Interviewer: The target is a DUF1508 domain-containing protein from Ralstonia, possibly just one domain of it: MQRTRNVKRHLWTSRPWRKSVAGHSYLRADGYITRIEAGSAAWRFEVRAIGATEICRCGDGFRSVEAARLAAFDAITDLLLKQAGRPASL

The starting design is an 87-residue minibinder: MREELIRIVRDIKREALRLRRRQGRSVSAEELLRIVRSVARRRGSPLARLLLEVLRADREKAENFLEDIMSGLSPEQIANDHYFPLQ

Modelled complex:
């Protein structure tokens, strides 16, 4: 269980991340777009649903791009789990 | 400024898709740069000229932008994904 999740997280961070015109690292996967930004002292991430303008999740203060990517994976996993757990509307 | 970027991207996407259709093959990064230059000249837009200079300076950015231009993404989504919002 733990080994399988760690492999999945590693594979996700090793996907073909791309450099945007503005210079961000970004990736489209699992219905979301993730953007990783380098600040002067720390890395941050933003997650949006593909096609949306609002940020669903974000985080900052990461010591490396890999740490930010892993946190973004965890955030997306949480989004997918919460969405799957939502009951049908009354 | 966001709206101007979306309009610029819309023009670029339209021209690139037209070119692909006309020539029957993939649009190259060099062809994309020519399209961006044409849009910048036609609109008289400093923002489009800045985009051209960024893409000329960095082939990786140009290839990534081209891939998204040729995708099913809307001009608004492309602009949002590639541009850092200035507030």
């Amino acid at each position: 269980m733990q080994r399988t999740r760690n492999v999945k997280r590693h594979l996700w961070t090793s996907r073909p991340w791309r450099k945007s015109v503005a210079g961000h690292s970004y990736l489209r996967a699992d219905g979301y777009i993730t953007r990783i930004e380098a600040g002067s002292a720390a890395w941050r991430f933003e997650v949006r649903a593909i096609g949306a303008t609002e940020i669903c999740r974000c985080g900052d203060g990461f010591r490396s791009v890999e740490a930010a990517r892993l946190a973004a994976f965890d955030a997306i996993t949480d989004l997918l789990l919460k969405q799957a757990g939502r009951p049908a509307s009354l | 400024m966001r709206e101007e970027l979306i309009r610029i991207v819309r023009d670029i996407k339209r021209e690139a898709l037209r070119l692909r259709r006309r020539q029957g093959r993939s649009v190259s990064a060099e062809e994309l740069l020519r399209i961006v230059r044409s849009v910048a000249r036609r609109r008289g837009s400093p923002l489009a000229r800045l985009l051209l200079e960024v893409l000329r300076a960095d082939r990786e950015k140009a290839e990534n932008f081209l891939e998204d231009i040729m995708s099913g993404l809307s001009p608004e989504q492309i602009a949002n994904d590639h541009y850092f919002p200035l507030q």

Where does it sit?

Designer: On the target's strands and loops, where positively charged R18, K19, R28 and R35 accompany V21, Y26 and I33. Every structure and change in binding here is predicted rather than measured.

Interviewer: Each round is compared with the incumbent, the best design so far. What happens to binding with the substitutions D68V, D81P and H82W?

Designer: It is predicted to get much weaker. Binder D68 and D81 originally form salt bridges with target R28, while binder H82 nestles against target S20, V21 and Y26. Lost charges, a helical proline and a bulkier ring could all hurt, but the variant cannot be placed reliably.

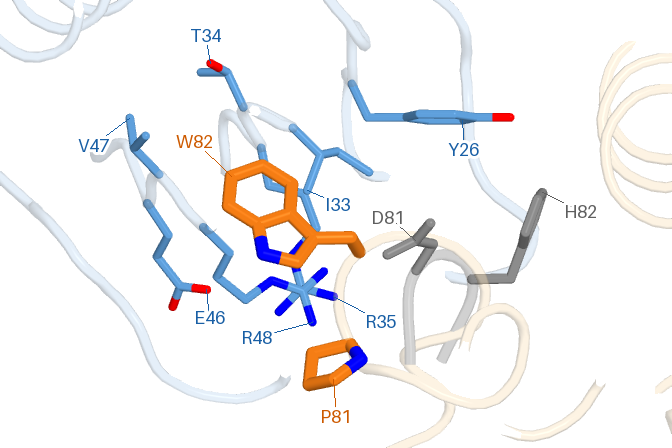
H82W and D81P overlaid on the earlier pose near target Y26, I33 and R35, with old side chains gray, new ones orange and target residues blue. In every panel, a dashed line is a polar contact in that particular model; the description keeps to bonds found in a majority of the models.

Interviewer: Is complex formation favoured or disfavoured by N64Y, D81E and H82F?

Designer: Strongly disfavoured in the prediction, with no dependable pose. Phenylalanine cannot reproduce histidine's side-chain hydrogen bonds to target V21 and Y26, and tyrosine may disrupt binder N64's bond to target K19's backbone. The effects cannot be separated.

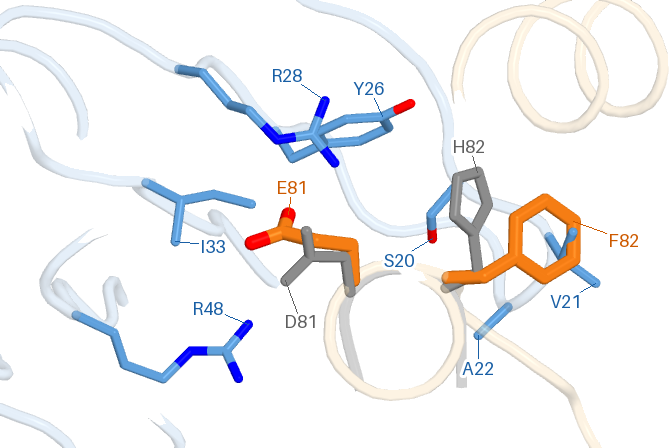
D81E and H82F overlaid on the earlier pose near target V21, Y26 and R28.

Interviewer: Should E60V, K61R and N64D together be considered a downgrade?

Designer: Yes, a large predicted downgrade, and the placement is uncertain. Valine cannot keep the salt bridge to target K19, and aspartate lacks asparagine's hydrogen-bond donor for that residue's backbone. Arginine might also disturb lysine's fit against target V21.

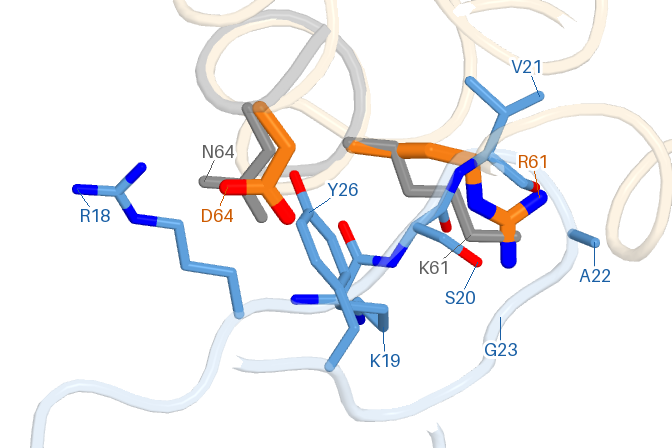
K61R and N64D overlaid on the earlier pose near target R18, K19 and V21.

Interviewer: How would binding shift if the binder took on D81T?

Designer: It is expected to strengthen, making this the new incumbent. Threonine trades the salt bridge to target R28 and contact with I33 for packing against target Y26. Binder D68 and L73 also settle against target Y26 and R28 respectively, so added packing may outweigh the lost charge.

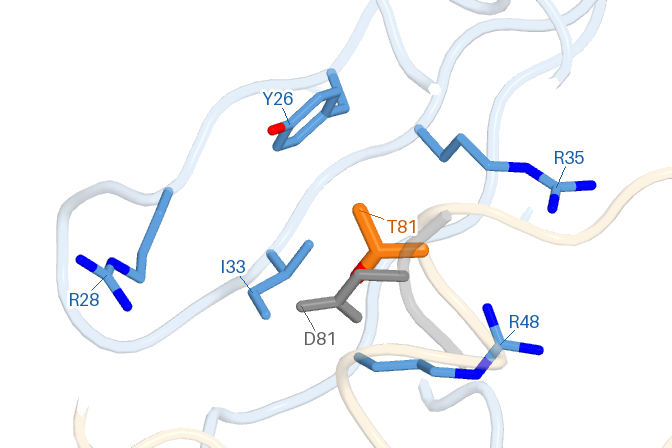
D81T beside target Y26, R28 and I33.

Interviewer: Any binding penalty from Y83F?

Designer: None; it's a predicted bonus, and it carries forward. Tyrosine only grazes target A22, H24 and R35, whereas phenylalanine rests against target V21, plausibly a better match without the hydroxyl. Binder F84 and L86 also gain contacts with target R35, although F84 leaves target V21.

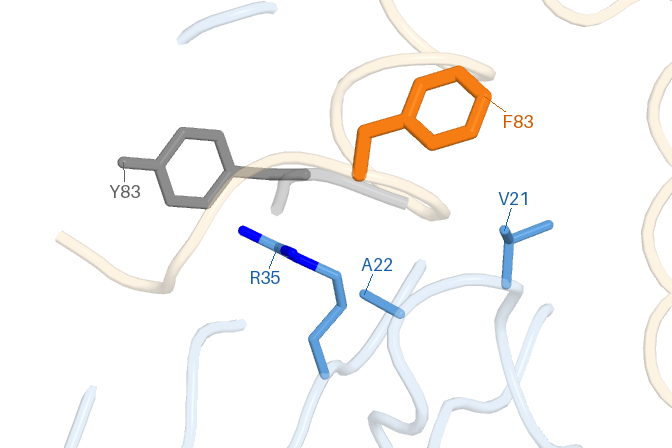
Y83F beside target V21, A22 and R35.

Interviewer: What happens if we go with E60T?

Designer: Nothing really; predicted binding is roughly unchanged, so the incumbent stays. Threonine still leans on target K19 without the salt bridge, suggesting that this charge pair is dispensable.

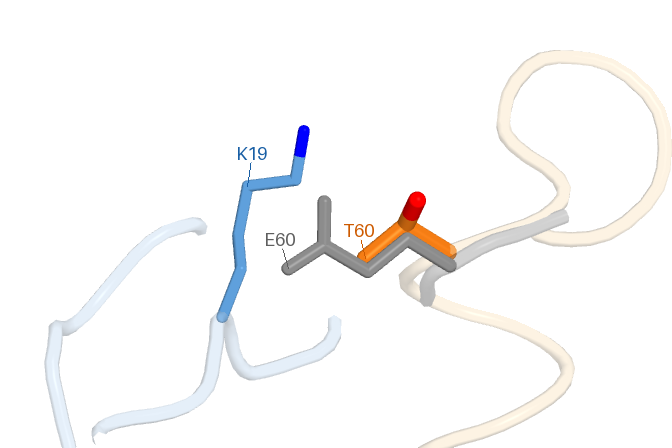
E60T beside target K19.

Interviewer: Do G44N, Q77T and T81D favour or disfavour the complex?

Designer: They favour it, as modelled, and all are kept. The restored aspartate pairs with target R28 and now R48, touches I33 and hydrogen-bonds through its backbone to R35. Binder T77 rests on target G51, giving up glutamine's hydrogen bonds to that loop, while binder position 44 has no lasting contact either way. The salt bridges may help, but no substitution can take sole credit.

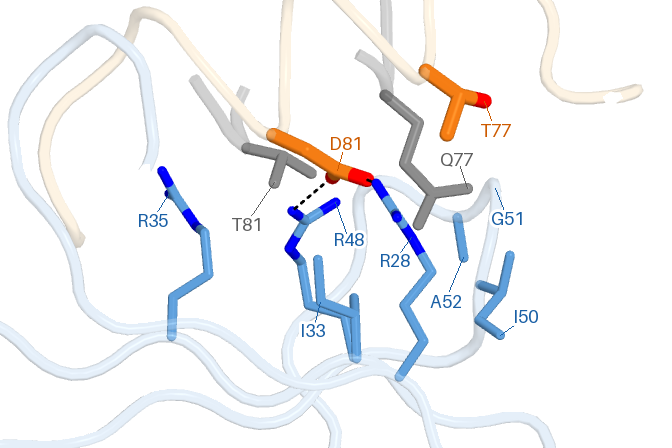
T81D and Q77T near target R28, R48 and G51.

Interviewer: Is F84L a downgrade from this incumbent?

Designer: No, essentially a lateral move in the prediction, and it isn't adopted. The backbone hydrogen bond to target R35 survives, while that to H24 goes, as does binder D81's bridge to target R48. The aromatic ring seems unnecessary.

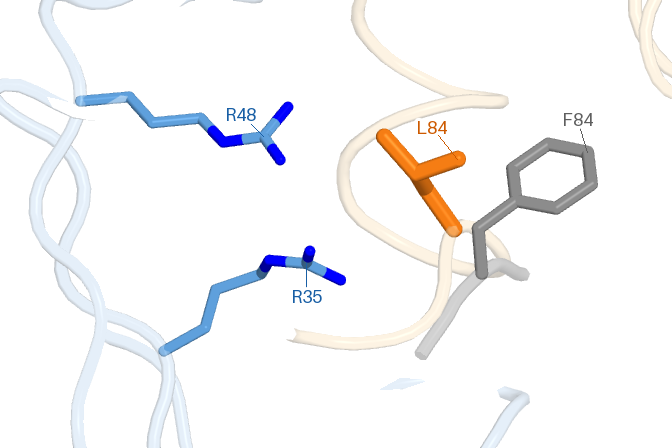
F84L beside target R35 and R48.

Interviewer: How would binding shift with D81S?

Designer: It is expected to weaken sharply. Serine loses the salt bridges to target R28 and R48 and only brushes I33 and R35. Threonine did well here in an earlier background, perhaps because its extra methyl offers compensating packing that serine cannot.

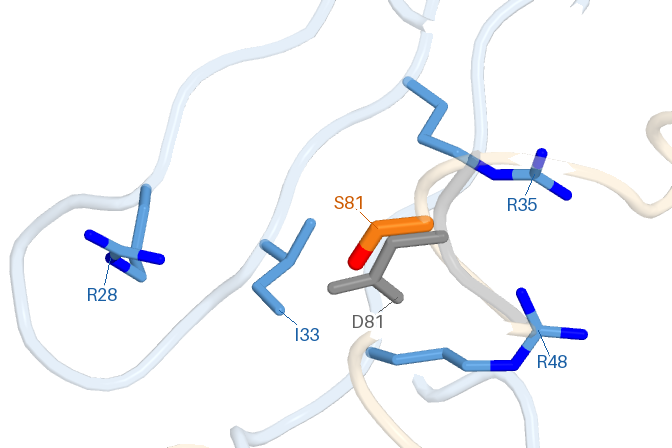
D81S beside target R28, I33, R35 and R48.

Interviewer: Any penalty from E60P, K61R and F83S?

Designer: Yes, a heavy predicted penalty, with no trustworthy pose. Binder E60's bridge to target K19 already looks expendable, so likelier causes are proline straining the helix, or arginine and serine spoiling the packing around target V21.

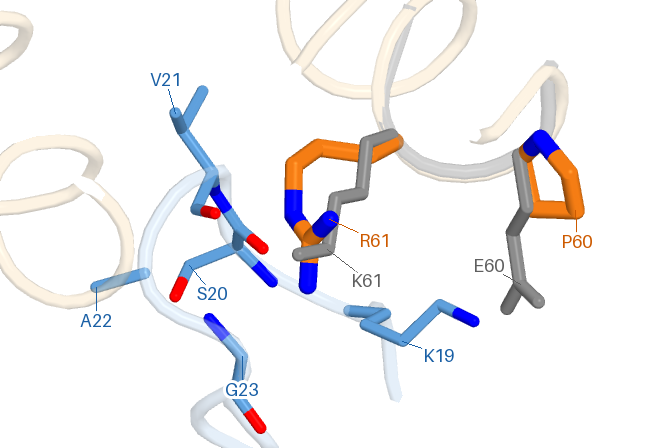
K61R and E60P overlaid on the earlier pose near target K19, S20 and V21.

Interviewer: What happens with T77Q, F84W and L86P?

Designer: Modelled binding gets much weaker. Binder L86 lies across target H24, R35, E37 and R44 through E46, with backbone hydrogen bonds to E37 and R44. Proline, lacking a backbone donor, retains only packing against target R35 and E46. That looks costly, though tryptophan also drops the bond to target H24, and glutamine, still against target G51, may contribute.

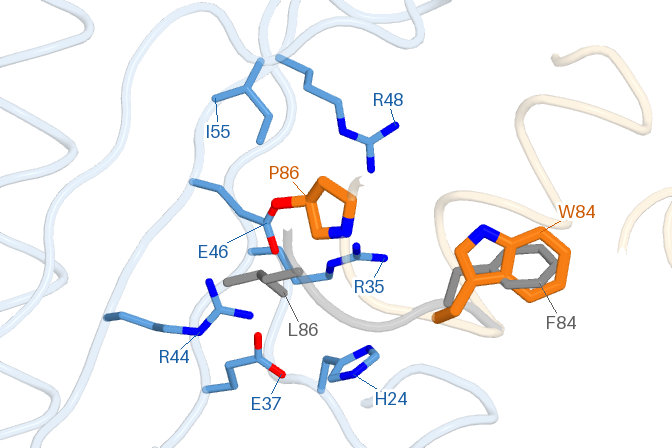
L86P and F84W near target H24, R35, E37 and R44.

Interviewer: Is complex formation favoured or disfavoured by L73Q?

Designer: Disfavoured, by prediction. Leucine lies against target R28, whereas glutamine hardly reaches it, and binder T77 loses target G51. A nonpolar side chain probably suits the arginine's hydrocarbon stem better.

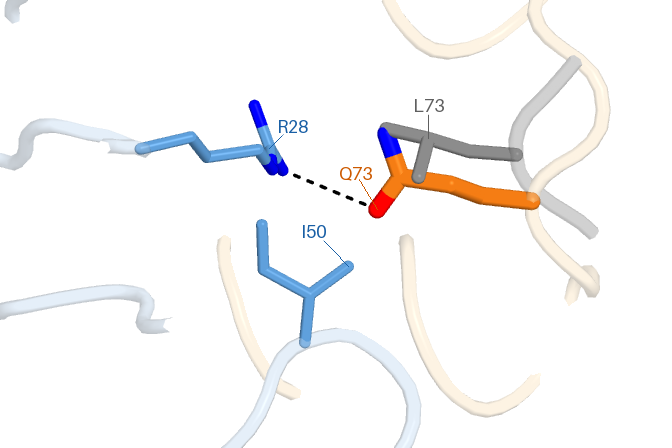
L73Q beside target R28 and I50.

Interviewer: Should T77H count as a downgrade?

Designer: Yes, a predicted downgrade. Histidine keeps threonine's packing against target G51 and adds a hydrogen bond to its backbone, so the contacts don't explain the result.

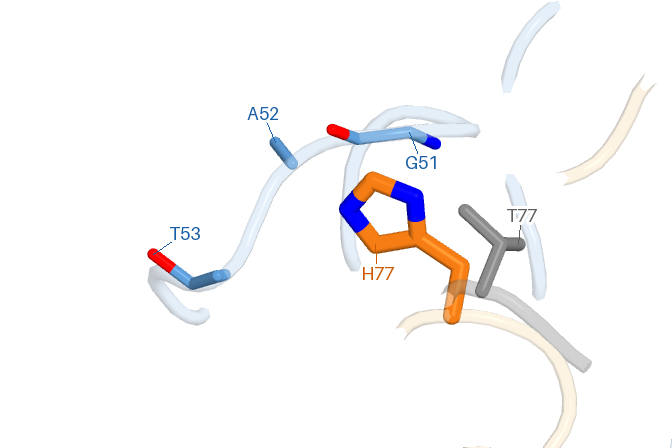
T77H beside target G51, A52 and T53.

Interviewer: How would binding shift with H82A?

Designer: It is predicted to weaken greatly. Alanine still touches target V21 and makes backbone hydrogen bonds, but loses the ring's packing against target S20 and Y26. Binder D68 also loses its bond to target Y26, and binder D81 its bridge to target R48, suggesting that histidine organises its neighbours.

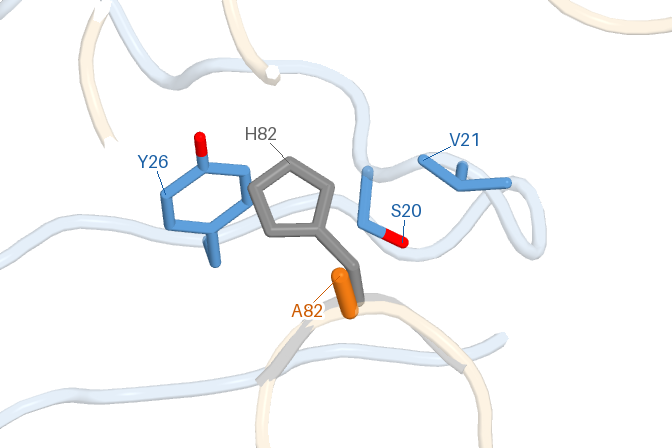
H82A beside target S20, V21 and Y26.

Interviewer: Any penalty from H82S?

Designer: Yes, a large computed one, and the binder's position becomes uncertain. Serine can hydrogen-bond, but is presumably too small to fill histidine's place among target S20, V21 and Y26.

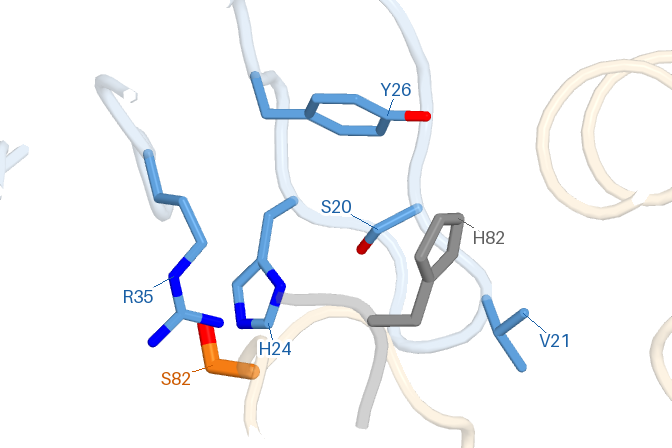
H82S overlaid on the earlier pose near target S20, V21 and Y26.

Interviewer: What happens if we go with R2V, L73V and D81E?

Designer: Predicted binding gets far weaker. The longer glutamate keeps the bridge to target R28 but loses R48, and the shorter binder V73 merely skims target R28 and I50. Binder position 2 has no stable contact before or after. Poorer fit around those target arginines is plausible, but no cause is isolated.

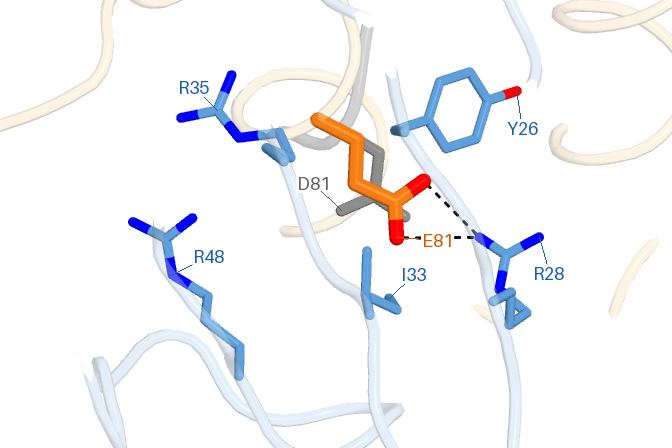
D81E beside target R28, I33, R35 and R48.

Interviewer: Which design comes out best overall?

Designer: The one carrying G44N, Q77T and Y83F, with D81 restored. It is predicted to bind far better than the start, with a confidently modelled interface: MREELIRIVRDIKREALRLRRRQGRSVSAEELLRIVRSVARRRNSPLARLLLEVLRADREKAENFLEDIMSGLSPETIANDHFFPLQ

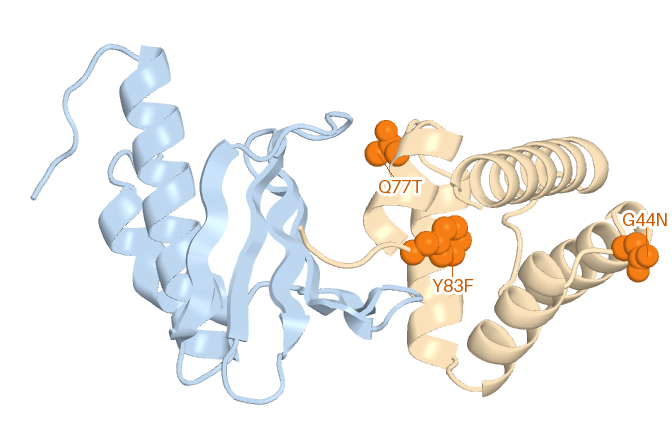
The final complex, with the target pale blue, the binder pale orange and side chains differing from the start as orange spheres.

Interviewer: What does this target want from a binder?

Designer: The predictions favour histidine at binder position 82, combining ring packing with hydrogen bonding, and a nonpolar surround for target V21 from binder L51, V54, F65 and F83. They favour aspartate at binder 81, facing target R28 and R48, although threonine wins in an earlier setting. Leucine suits binder 73, and threonine beats histidine at 77. Binder K61, N64, D68 and L86 also look worth keeping, though that evidence comes from combined substitutions.

Binder positions 60 and 84 tolerate threonine and leucine respectively. The predictions argue against small side chains at 82, serine at 81 and glutamine at 73, and, less directly, against interface prolines or larger rings at 82.